The target was the Stress responsive A/B Barrel Domain from Bacillales.

Target sequence: MVEHIVLVKFTEAPPAKEIDEVIDRTLDLKNHIPGIVDIQQGRNFSNRSKGYELGLTVRFDSREALERYEPHPKHQEIIAYLKETGLEDIIVVDFDLPS

Starting minibinder sequence: MSLGEEVDRLIREFERGVRRFARRARSPREEDFADMGRFMLRMFKIGREFPDADLEEARRQLRIAVRAIRRGDTDDPEFRMVYIESLY

This is the structural model for those sequences.
Amino acid sequence: MVEHIVLVKFTEAPPAKEIDEVIDRTLDLKNHIPGIVDIQQGRNFSNRSKGYELGLTVRFDSREALERYEPHPKHQEIIAYLKETGLEDIIVVDFDLPS
Amino acid sequence: MSLGEEVDRLIREFERGVRRFARRARSPREEDFADMGRFMLRMFKIGREFPDADLEEARRQLRIAVRAIRRGDTDDPEFRMVYIESLY
Repeated sequence: MVEHIVLVKFTEAPPAKEIDEVIDRTLDLKNHIPGIVDIQQGRNFSNRSKGYELGLTVRFDSREALERYEPHPKHQEIIAYLKETGLEDIIVVDFDLPS
Repeated sequence: MSLGEEVDRLIREFERGVRRFARRARSPREEDFADMGRFMLRMFKIGREFPDADLEEARRQLRIAVRAIRRGDTDDPEFRMVYIESLY
């Protein structure tokens, strides 16, 4: 199993409704993309956020599932939406989970 | 030329560009750019396998990627944004 962690920074604070839409679409990926074991996303409430306002965790059953997730058309639809909200930066952590 | 054939041609052009750049890369910055190129090449190849792939968007992204790799422009802002977006 593989854990994929993403922290998102926006160029300017998006309206709360747009963040809610990103979260709803991202959580729905489990219904469309094979190999997602679990997916969670939420607003970063930490005062140590360094400007990264959104956190995402996706657990995949394999590294191959992660590789196919990235270019998947349903995932690409969300990326198009993120472009409209004004994406500045992403930090990614990928690691293997003990079996 | 069909859109699918144009995308396939652009993928081959990008692959050649990545290989050429990687052979010449010497600095840490250039090595990182080569790694970005290899990541994006794998993304384009896997993405092409999906029957519902958005080929217009793939062409748009590939044109940006091919331009950046041919120029060796390690700080190309359009290509960096395509790369960052892919990491989500």

All structures and binding outcomes described here were computational predictions, and none was measured experimentally.

## Variant 1: D52M/R60D

In the starting binder, loop residue D52 rested against target P73, and R60 in helix 3 lay near the like-charged target K83. Predicted binding was reduced by D52M/R60D, written in full as D52->M/R60->D. M52 still touched P73, whereas D60 made no lasting target contact. Reversing the charge therefore produced no salt bridge to K83, although the two mutations could not be judged separately.

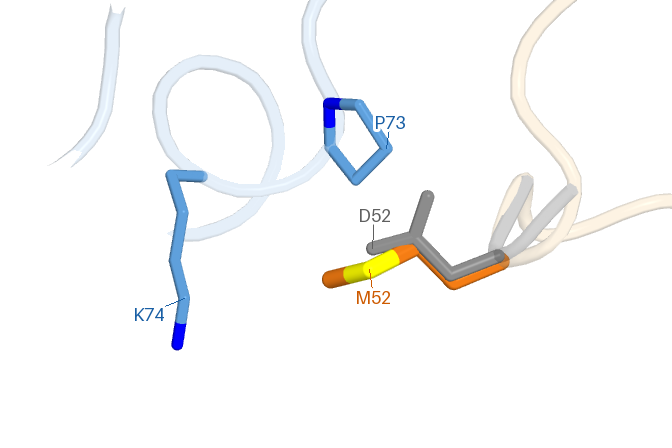
D52->M beside target P73 and K74, with the old side chain in gray, the new one in orange and target residues in blue. Each close-up shows one of several predicted models, with close polar atoms joined by dashes; the text follows the consensus of the predictions, so the two can differ.

## Variant 2: D52->M

D52->M alone replaced the aspartate next to target P73, and was computed to be unfavorable relative to the starting design. Methionine met the same proline, so the contacts did not explain the result. An acidic side chain may have suited this loop better than a hydrophobic one.

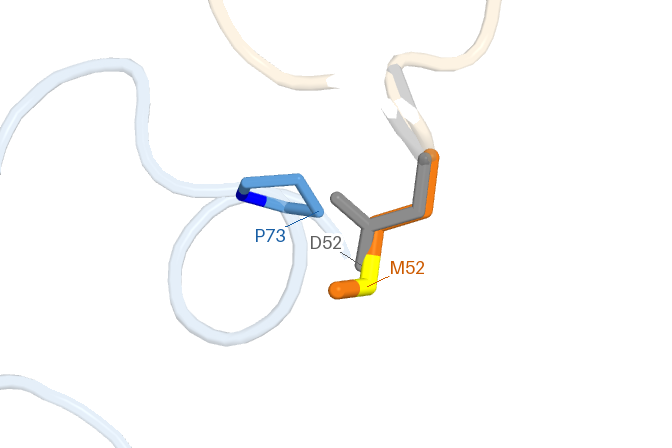
D52->M beside target P73.

## Variant 3: D32->E/I84->L

Binder D32 in helix 2 had no stable target contact, while I84 in helix 4 lay against target strand residues D89 and I90. With D32->E/I84->L, predicted binding was improved, and this variant became the current lead.

E32 made no stable contact either, and L84 kept both partners. Binder R80 gained a hydrogen bond to the target E88 backbone, binder L87 reached target I90, and binder F50 reached target R68, while binder F39 and Y88 lost some contacts. Leucine may have seated helix 4 better, but this pair alone could not establish that.

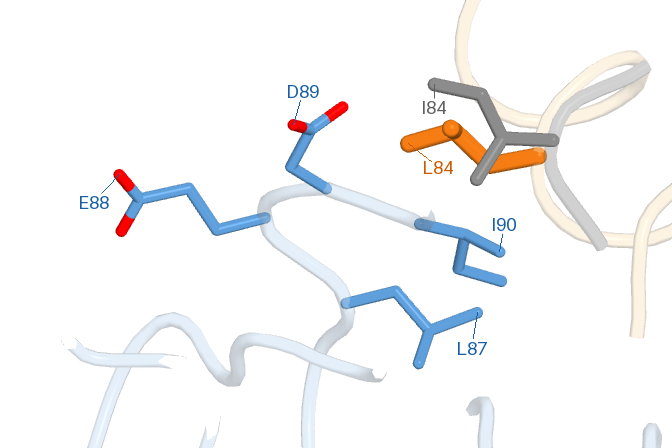
I84->L with target L87, E88, D89 and I90.

## Variant 4: L84->Y/Y88->S

This pair altered L84, beside target D89 and I90, and the binder's terminal Y88. That tyrosine had nestled among target V8, L56, H75, I79 and L82 and hydrogen-bonded to T26 and Q41. Predicted binding was reduced. S88 retained only contact with I79 and a backbone hydrogen bond to H75, while Y84 added a hydrogen bond to D89. Emptying the largely hydrophobic pocket was a likely cost, though Y84 may also have contributed.

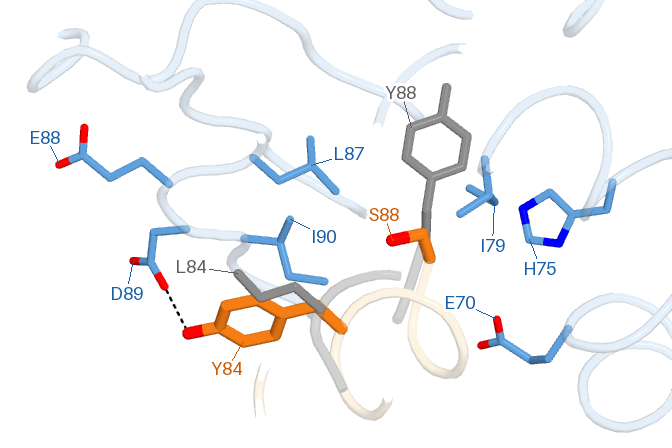
Y88->S and L84->Y with target residues including H75, I79, D89 and I90.

## Variant 5: F50->W

F50->W enlarged a binder loop residue that lay against target R68, P71, H72 and P73. The mutation was computed to be strongly unfavorable. Tryptophan formed a hydrogen bond to the R68 backbone and kept the other partners except P71. Its fused rings probably fitted this proline-rich surface less well than a single ring, although the contact changes were modest for so large an effect.

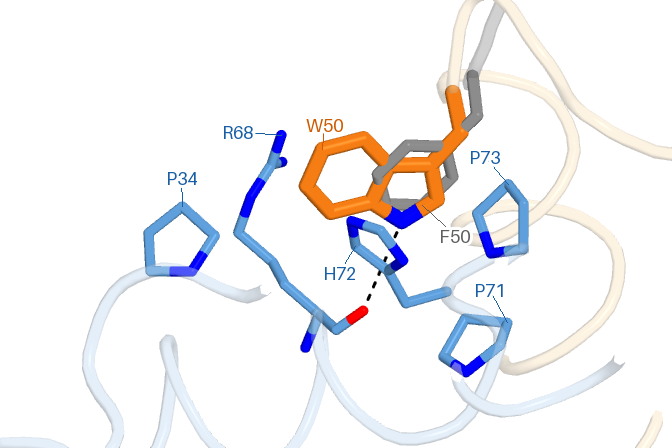
F50->W near target R68, P71, H72 and P73.

## Variant 6: F50->L/D52->G

Two binder loop residues were made smaller: F50, which spanned target R68 and P71 through P73, and D52, which touched P73. Predicted binding was greatly reduced. L50 reached only R68 and P71, G52 scarcely grazed P73, and binder R42 lost its salt bridge to target E67. Poorer coverage of the target surface and added flexibility from glycine were both plausible causes.

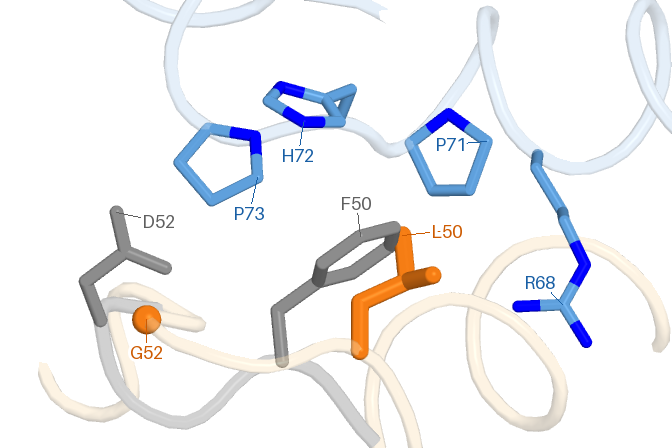
F50->L and D52->G with target R68, P71, H72 and P73.

## Variant 7: L84->I

L84->I restored the original residue against target D89 and I90 while keeping binder E32. The reversion reduced predicted binding. Isoleucine touched the same residues, but binder R80 lost its bonds to target E88 and D89, and binder F50 lost target R68. This comparison isolated a benefit of leucine. Isoleucine branches closer to the backbone, which may have altered how the helix lay on the strand.

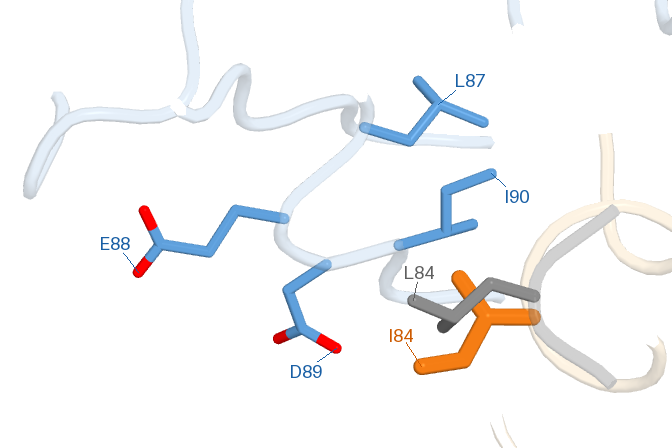
L84->I with target L87, E88, D89 and I90.

## Variant 8: R42->P/L87->F

In the current lead, R42 in helix 2 formed a salt bridge with target E67, and binder L87 in helix 4 contacted target I90 and V92. R42->P/L87->F was computed to be unfavorable. P42 lost the salt bridge, while F87 kept V92, lost I90 and gained a backbone hydrogen bond to target H4. Proline could have distorted its helix, and phenylalanine could have fitted the strand poorly, but neither was tested alone.

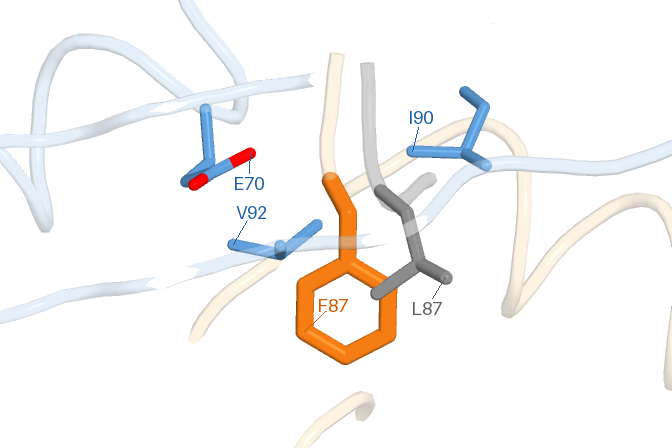
Binder L87->F with target E70, I90 and V92.

## Variant 9: D52->E/R80->K

Both mutations preserved charge. Binder D52 had touched target P73, and R80 in helix 4 had a hydrogen bond to the target E88 backbone and a salt bridge to D89. Predicted binding was essentially unchanged, and the current lead was kept. E52 still met P73, but K80 only brushed E88. The arginine's bonds thus appeared dispensable, unless E52 compensated for their loss.

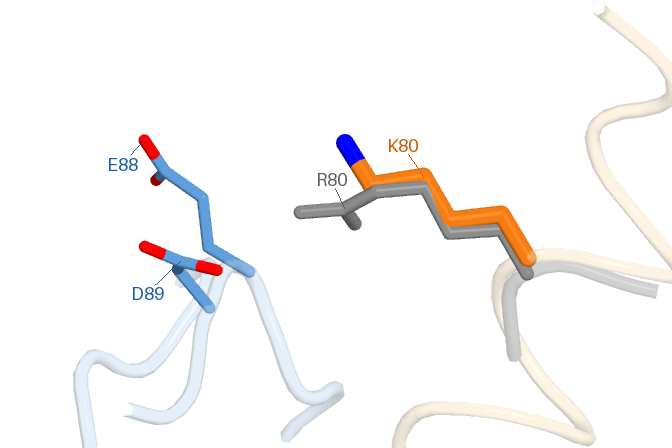
R80->K beside target E88 and D89.

## Variant 10: M43->F

M43->F placed an aromatic ring in helix 2, where methionine had contacted target E70. The mutation was computed to be favorable and was carried forward in the current lead. F43 kept E70 and extended to target P71 and Q76. E70 also gained packing from binder F39 and a salt bridge from binder R42. The broad, rigid ring probably covered this patch more fully than the flexible methionine.

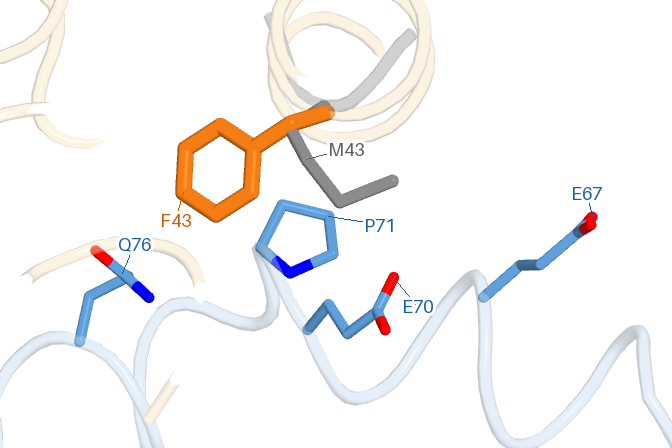
M43->F among target E67, E70, P71 and Q76.

## Variant 11: F50->Y

F50->Y added a hydroxyl to the binder ring lying on target R68, P71, H72 and P73. This left predicted binding about the same, so phenylalanine was retained. Tyrosine hydrogen-bonded to the R68 backbone and, unlike tryptophan, stayed against P71 through P73. A single aromatic ring seemed to matter more than the added hydrogen bond.

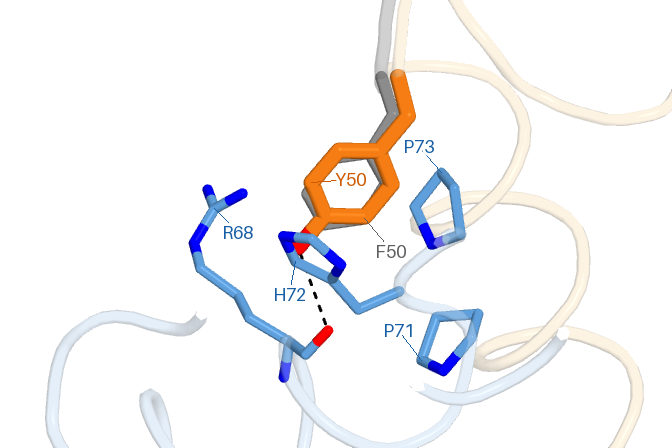
F50->Y with target R68, P71, H72 and P73.

## Variant 12: L3->V/L84->I

Binder L3 in helix 1 made no persistent target contact, whereas L84 now touched target L87, D89 and I90. Predicted binding was reduced by L3->V/L84->I. V3 likewise had no partner, binder I84 and M81 both lost target L87, and binder R80 lost its polar contacts. Given variant 7, isoleucine was the likelier cause, though an effect of V3 on the binder's fold was not excluded.

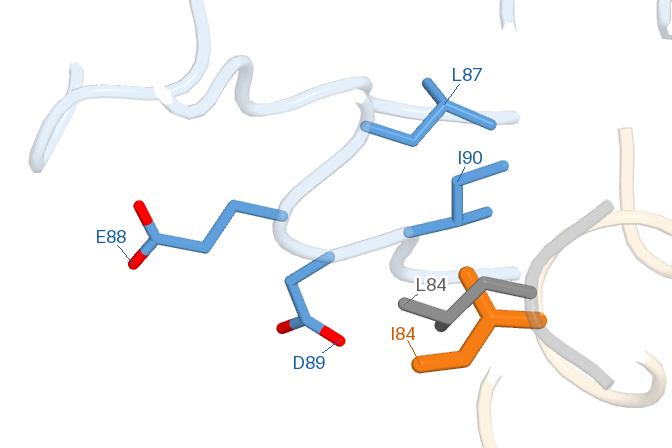
L84->I beside target L87 through I90.

## Variant 13: I46->E

I46->E introduced a negative charge in helix 2, where isoleucine had rested on target E67, R68 and P71. It was computed to be unfavorable. Glutamate lost that packing and sat close to the acidic E67, suggesting that charge repulsion added to the cost of the missing contacts.

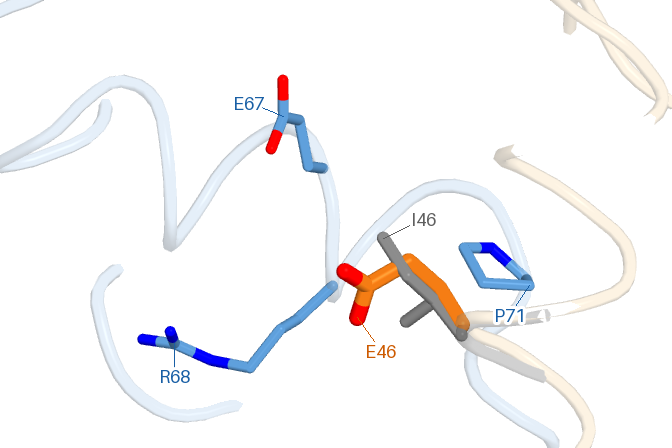
I46->E with target E67, R68 and P71.

## Variant 14: D52->S/L84->S

Serine replaced both binder D52, next to target P73, and L84, against target L87, D89 and I90. The combination reduced predicted binding. S52 maintained its contact, but S84 hardly reached I90, and binder R80 and M81 lost their target contacts. Serine was probably too small and polar to replace leucine, although removing the charge at position 52 may also have mattered.

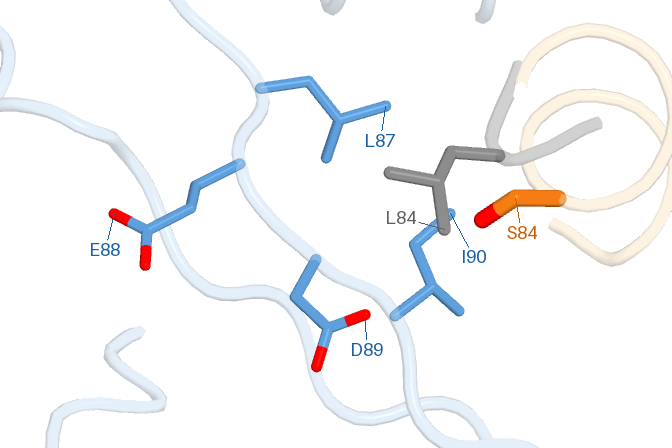
L84->S with target L87, E88, D89 and I90.

## Variant 15: F43->K

F43->K exchanged the binder ring covering target E70, P71 and Q76 for a positively charged chain. Predicted binding was reduced relative to the current lead. Lysine touched only P71 and formed no salt bridge with E70, which also lost its bridge to binder R42. Despite the nearby acidic residues, this position appeared to favor broad packing over complementary charge.

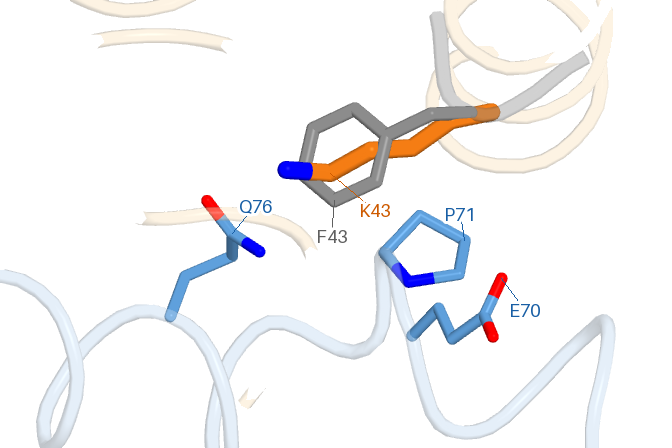
F43->K beside target E70, P71 and Q76.

## Variant 16: I46->T

I46->T put a smaller, polar residue at the helix 2 position facing target E67, R68 and P71. Predicted binding was effectively unchanged, and the mutation was not adopted. Threonine lost E67 but still lay against R68 and P71. Being uncharged and branched like isoleucine, it probably preserved enough packing while avoiding the repulsion inferred for glutamate.

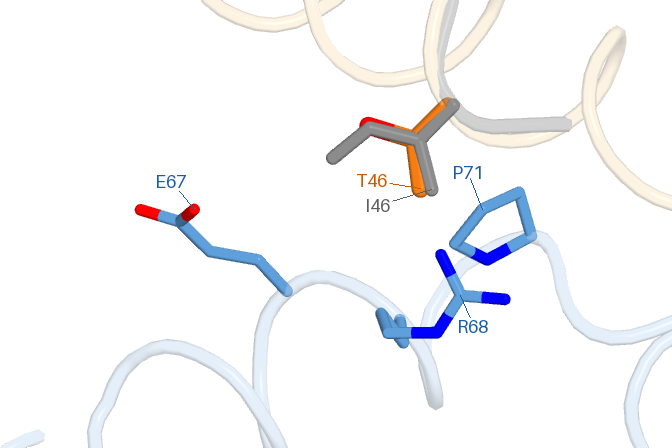
I46->T with target E67, R68 and P71.

## Final design and target preferences

The best design was variant 10, which carried D32->E/M43->F/I84->L. Its predicted binding was greatly improved over the start, and its interface was modelled with confidence.

Final sequence: MSLGEEVDRLIREFERGVRRFARRARSPREEEFADMGRFMLRFFKIGREFPDADLEEARRQLRIAVRAIRRGDTDDPEFRMVYLESLY

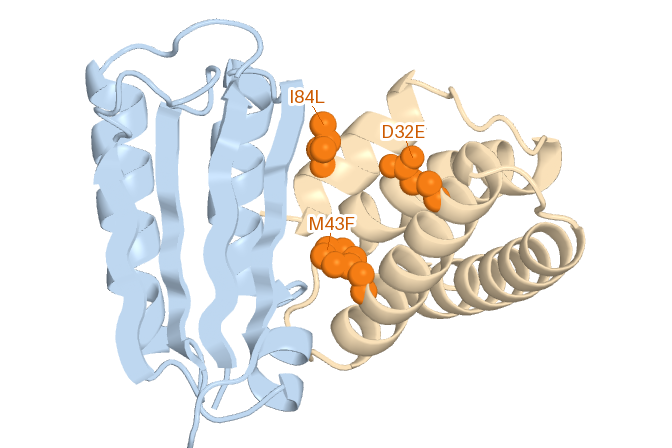
The final complex, with the target in pale blue, the binder in pale orange and side chains that differ from the start as orange spheres.

Along target E67 through Q76, the predictions favored phenylalanine at binder position 43, phenylalanine or tyrosine at 50, and an uncharged branched residue, isoleucine or threonine, at 46. Against target L87 through I90, they favored leucine at binder position 84, even over its isomer. Evidence from paired mutations was less certain, but supported keeping binder Y88 in its pocket, R42 near target E67 and E70, and binder L87 against target I90 and V92. Either acidic residue appeared acceptable at binder position 52, as did lysine at 80.

The predictions argued against binder K43, E46, W50, M52 and I84, and against combinations that shrank the main packing residues or placed proline in helix 2. Overall, they favored side chains shaped to fit the target surface more consistently than extra hydrogen bonds or opposite charges.